Q: The target is a peptidase M15A C-terminal domain-containing protein from a marine sediment metagenome.

Target sequence: MTYLEFCLAIRELQMSARFSVTSWWRSPERNKKVGGVGNSWHLCGRGLDVIPDTDEDRAEILRLAPILDLEVINEGDHLHLEPKK

Starting nanobody: QVQLVESGGGVVQPGRSLRLSCAASGSTSSIKAMGWYRQAPGKQRELVASIYIDSGGTNYADSVKGRFTISRDNSKNTMYLQMNSLKPEDTAVYYCYALVVKDDTYSLDNIYAYWGQGTQVTVSS

Computed backbone of the complex, before any changes:
Amino acid sequence: MTYLEFCLAIRELQMSARFSVTSWWRSPERNKKVGGVGNSWHLCGRGLDVIPDTDEDRAEILRLAPILDLEVINEGDHLHLEPKK
Amino acid sequence: QVQLVESGGGVVQPGRSLRLSCAASGSTSSIKAMGWYRQAPGKQRELVASIYIDSGGTNYADSVKGRFTISRDNSKNTMYLQMNSLKPEDTAVYYCYALVVKDDTYSLDNIYAYWGQGTQVTVSS
């Protein structure tokens, strides 16, 4: 999945669910500070942390993101989106 | 501006096929993705299928995998949805959409969605 395709997938997700972006691009220093892995998708702009507006928006993100070839990881206070392997 | 016109909807019996078309006009060179949503009465709108223009990569809802095929004719700026083995639960208004990147800055604020007016598909015995 290219960077453009990732952005298009997120834009498609926005057509079905409401959410706020809390993290996208990270510097290597910021990634280390927040406990990110050395090969984090945030370092190349293909990792996105979001907070859904409602429980229904959360459910739709969990349902739709895999269809758009995105992996969703529950990190407690937010969802992390990245390309599927 | 991009304009999208759907065609090919209608009333068919279960097990039959339809082919939807979505003709794009206007500033079509900046279209980077196209696809189909559908909305049945009393239900939320749902993604049916999408295609990335540069790679040709496709996505399908689980409910349509193996039955529906999205394709594009680059020479005609037209996207198609071949719908085989239609079921009553496929009854909906089908909307085509296009995602347009207005400039080379790939921010979410520069990706615009354009929608067609919709075409009715009714699968009834």

A: Every structure and every effect on binding described here comes from computation, with no experimental measurement behind it.

Q: Numbering each chain sequentially, the binder's S55 in CDR2 hydrogen-bonds to target E5. What does S55M do?

A: Predicted binding is reduced, so the starting design stays. Methionine rests against E5 without the hydrogen bond, and binder L47 loses contact with target L68. A small hydroxyl probably suits this carboxylate better than a nonpolar chain does.

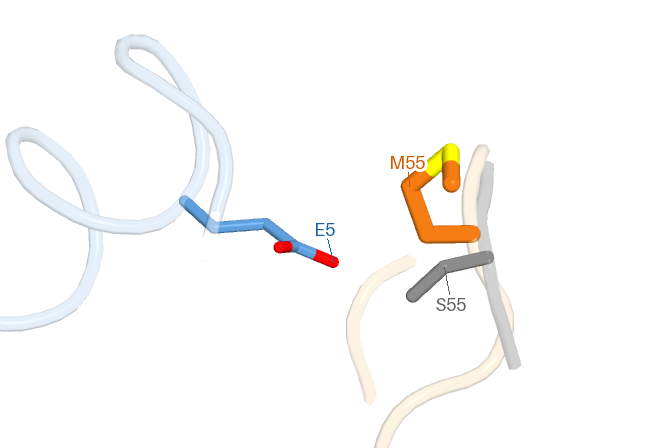
S55M beside target E5, with the old side chain gray, the new one orange and target residues blue. The close-ups each come from a single predicted structure, whose polar contacts are dashed; only those that persist from model to model count as bonds in the text.

Q: Binder N59 in CDR2 grazes target I67, L68 and D69, while L99 in CDR3 lies against target L8, R11 and M15. How does N59V+L99D fare?

A: It is strongly disfavored by the calculation. The binder shifts, and its Y37 loses a hydrogen bond to target S16. V59 meets L68, while D99 keeps only L8 and sits near target E12. Repulsion between those acids is a plausible cause, though neither mutation is tested alone.

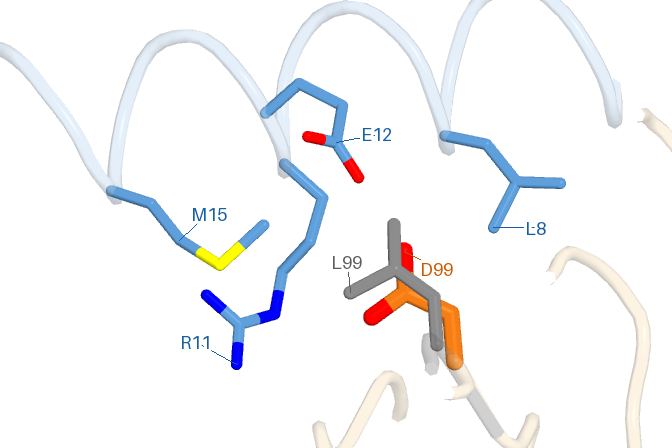
L99D among target L8, R11, E12 and M15.

Q: In CDR1, K32 touches target L4 and L8. What about K32R?

A: Predicted binding is essentially unchanged, and the mutation is not kept. Arginine reaches the same leucines, presumably because its hydrocarbon stem can serve as lysine's does.

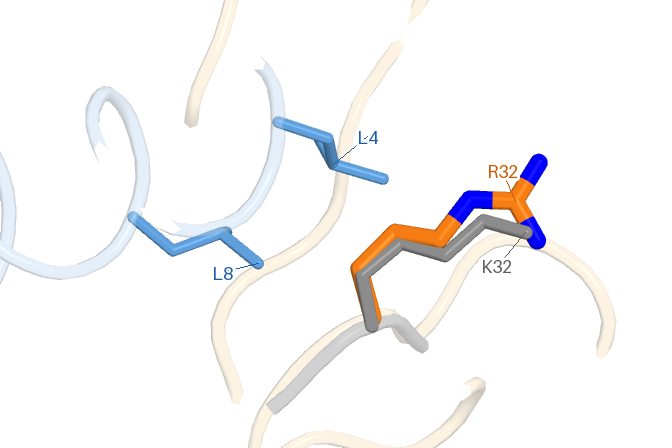
K32R next to target L4 and L8.

Q: And K32S+L99I, changing both that lysine and the leucine that meets target L8, R11 and M15?

A: This is a far poorer predicted binder. No reliable bound arrangement emerges, so the new contacts are unknown. Shortening residue 32, reshaping residue 99 or both could be responsible.

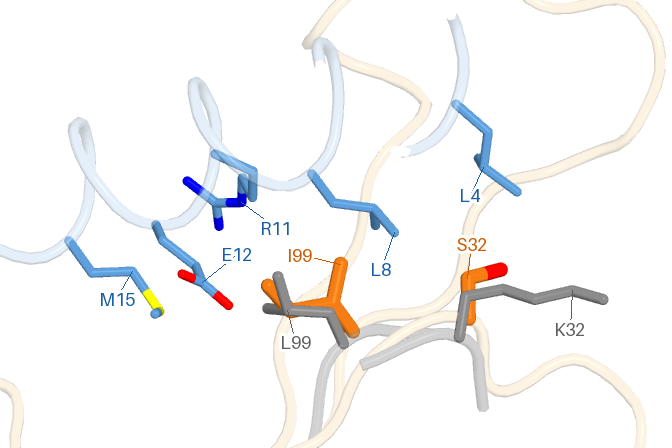
K32S+L99I with target L4, L8, R11, E12 and M15.

Q: What happens when that same leucine changes alone, in L99V?

A: The mutation is predicted to be severely damaging, and the binder cannot be placed with confidence. Valine is also hydrophobic, but it is shorter and branches nearer the backbone, which suggests that leucine's reach and shape matter here.

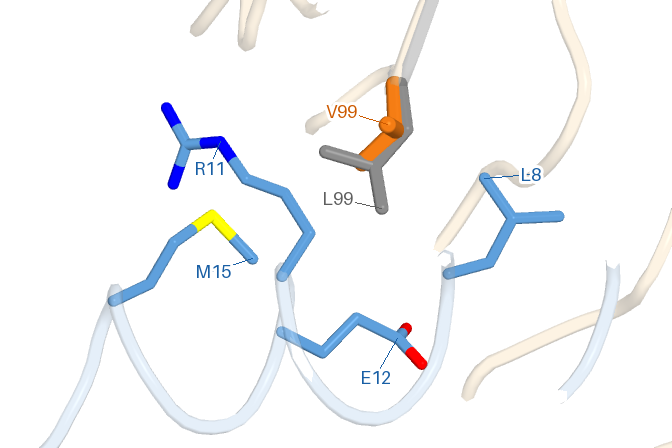
L99V laid onto the earlier design's pose, near target L8, R11, E12 and M15.

Q: Y97 in CDR3 contacts target E12 and M15 and hydrogen-bonds to E12. What comes of Y97F?

A: It is predicted to be tolerated, though it is not adopted. Phenylalanine gives up the hydrogen bond but still touches both residues, so the hydroxyl appears to add little.

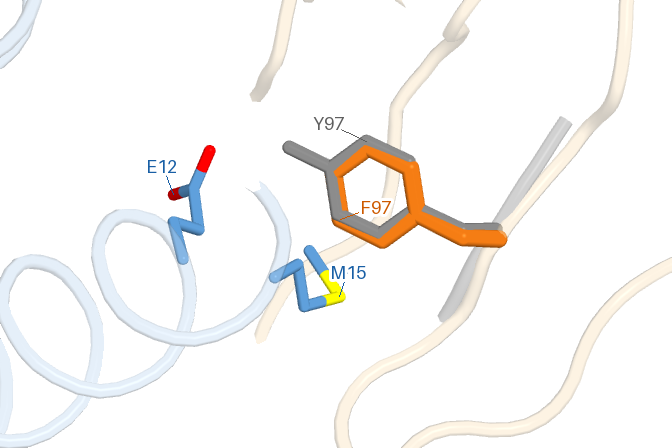
Y97F alongside target E12 and M15.

Q: Y52 in CDR2 leans on target E5 and L8. How does Y52A compare with the start?

A: The modelled interaction gets weaker. Alanine makes no lasting contact with the target, probably because it is too short to cover the surface the ring does.

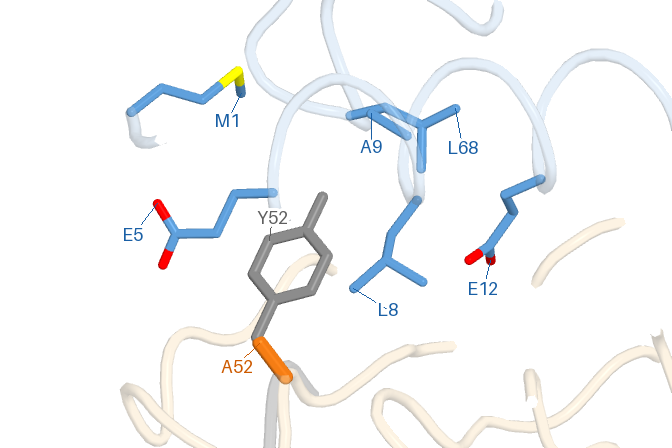
Y52A with target M1, E5, L8, A9, E12 and L68.

Q: What about K32Q+Y52F, at the lysine beside target L4 and L8 and the tyrosine beside E5 and L8?

A: The pair is disfavored by the calculation. Both new side chains keep the same partners, so the contacts do not explain the result, and neither mutation can be singled out.

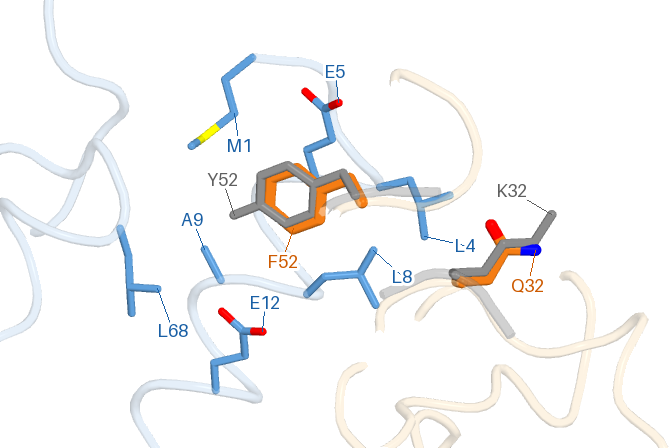
K32Q+Y52F near target residues including L4, E5 and L8.

Q: D54 in CDR2 only brushes target L4. Does D54L change anything?

A: Predicted binding stays about the same, and the start remains the best design so far. Leucine also just skims L4, apparently too peripheral for its hydrophobicity to count.

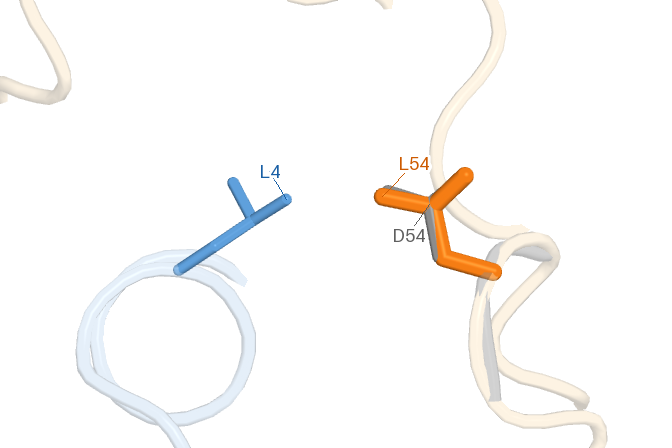
D54L beside target L4.

Q: Returning to the binder tyrosine against target E5 and L8, what does Y52D do?

A: Predicted binding is sharply reduced, with no dependable pose to inspect. A reasonable inference is that aspartate both removes the ring's packing and brings negative charge toward target E5 and E12.

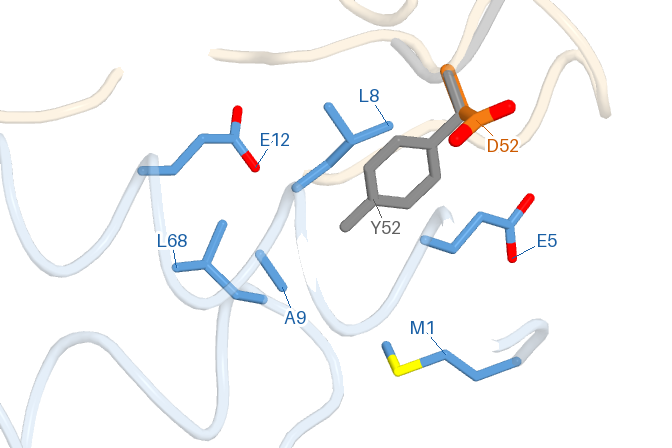
Y52D laid onto the earlier design's pose, with target M1, E5, L8, A9, E12 and L68.

Q: Also in CDR2, S50 grazes target E12 and L68, and G57 has no consistent contact. How does S50R+G57R fare?

A: It is a better predicted binder and becomes the best design so far. R50 lies against E12 and L68 and forms a salt bridge with E12, while R57 forms one with target E5. Binder Y52 gains a hydrogen bond to the E5 backbone, and binder N59 bonds to target D69 and the I67 backbone, although binder A33 and L47 loosen from target L8 and L68, respectively. Long, positive side chains likely suit this acidic surface, but the credit cannot be divided between them.

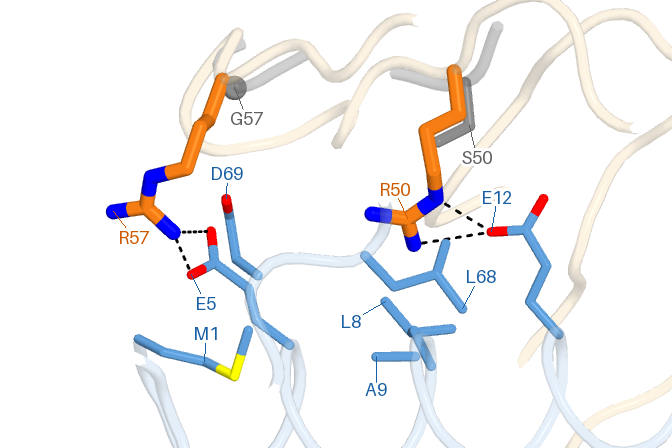
S50R+G57R with target residues including E5, E12, L68 and D69.

Q: With both arginines carried forward, binder L99 touches target L8 and R11, and L108 in CDR3 touches target C7, I10, R11 and W24. What about L99I+L108K?

A: The modelled interaction gets much weaker. I99 retains its partners and adds target E12, but K108 has no stable contact, and binder I111 loses L8. Lysine may be ill suited to a largely nonpolar patch beside positive R11, though the isoleucine could also contribute.

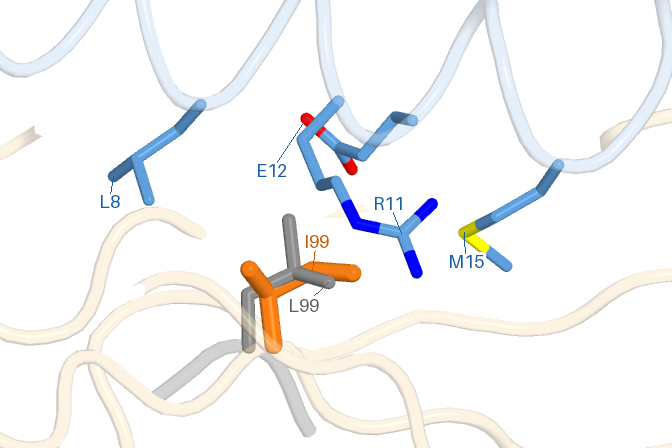
L99I among target L8, R11, E12 and M15.

Q: Binder D54 still only brushes target L4. What is the effect of D54M?

A: The calculation shows no real preference, so aspartate stays. Methionine hardly reaches L4, much like leucine earlier, which fits a position on the rim of the interface.

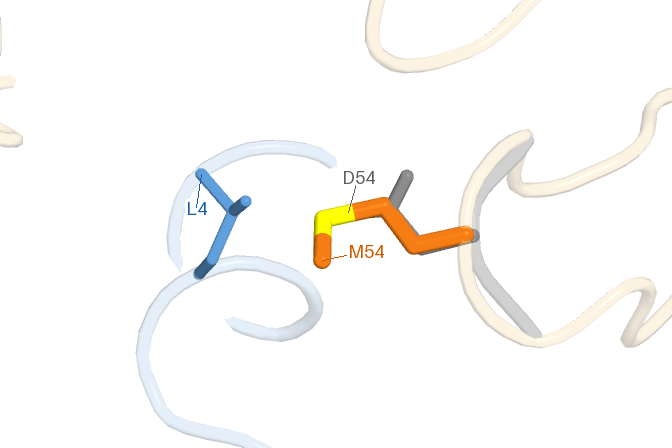
D54M next to target L4.

Q: Binder Y52 now rests on target E5 and L8 and bonds to the E5 backbone. What happens with Y52P?

A: It is predicted to be tolerated, but is not carried forward. Proline has no persistent target contact. Elsewhere, binder A33 regains L8 and binder Y37 and L99 engage target E12, while binder L108 loses target R11. These adjustments or the arginines may offset the missing ring, but Y52A and Y52D belong to a different background, so the reason is uncertain.

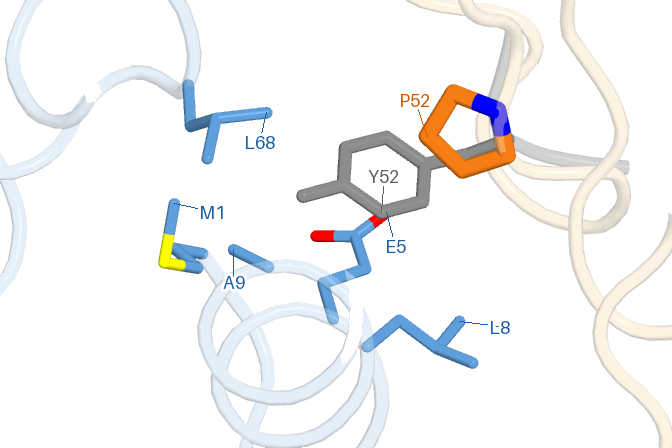
Y52P with target M1, E5, L8, A9 and L68.

Q: In the best design so far, A33 in CDR1 makes only glancing contact with target L8. What does A33L do?

A: The mutation is predicted to be advantageous and joins the arginines in the best design so far. Leucine settles against target L8 and E12, while target I67 trades its contact with binder N59 for one with L47. The larger side chain probably fills space that alanine leaves open along the helix.

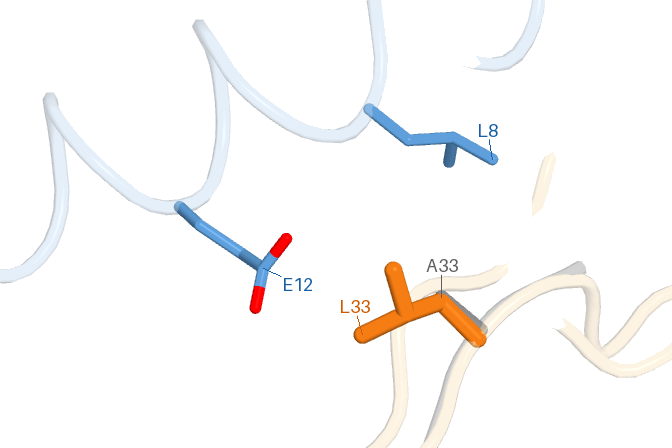
A33L beside target L8 and E12.

Q: In that design, binder L108 sits against target I10, R11 and W24. How about L108V?

A: Predicted binding is about unchanged, and leucine is retained. Valine keeps those partners and adds target C7, suggesting that this patch also accepts a smaller hydrophobic residue.

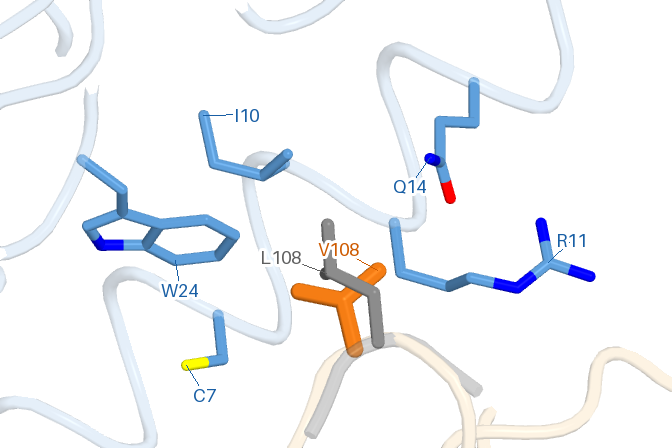
L108V among target C7, I10, R11, Q14 and W24.

Q: And L33D, replacing the binder leucine that lies against target L8 and E12?

A: This is a poorer predicted binder, so L33 stays. Aspartate still touches L8 but puts its charge near E12, and binder R50 loses its salt bridge there, even as binder Y37 and L47 pick up E12 contacts. Charge repulsion probably unsettles the site.

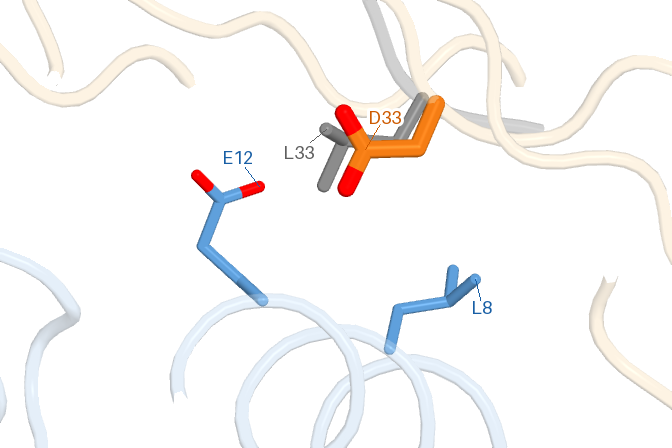
L33D near target L8 and E12.

Q: Which design is best overall?

A: It carries A33L+S50R+G57R. Its predicted binding is improved over the start, with moderate confidence in the modelled interface.

Final sequence: QVQLVESGGGVVQPGRSLRLSCAASGSTSSIKLMGWYRQAPGKQRELVARIYIDSGRTNYADSVKGRFTISRDNSKNTMYLQMNSLKPEDTAVYYCYALVVKDDTYSLDNIYAYWGQGTQVTVSS

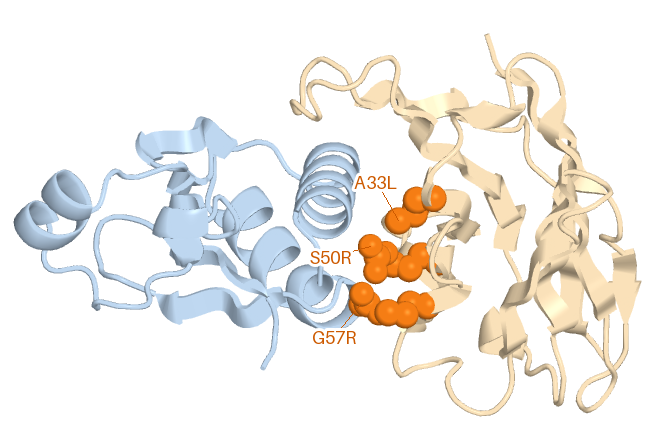
The whole final complex, with the target pale blue, the binder pale orange and the side chains from A33L+S50R+G57R as orange spheres.

Q: What does this target want from a binder?

A: The predictions favor hydrophobic cover along the target helix bearing L4, L8 and M15. Binder L33 and L99 both meet L8, and position 99 looks demanding, since every design that replaces its leucine fares far worse. Position 108 takes leucine or valine near target I10 and W24, position 97 takes tyrosine or phenylalanine, and position 32 takes lysine or arginine. Binder Y37, Y106, I111 and W115 add contacts whose alternatives are untested.

They also favor positive or hydrogen-bonding partners for the target's acids: R50 for target E12, R57 for target E5 and D69, and S55 for E5. Binder position 54 seems to matter little. The things to avoid are aspartate near target E12, as at binder positions 33 and 99, valine at 99, methionine at 55, and possibly lysine at 108. Alanine and aspartate at 52 are also disfavored, at least without the arginines.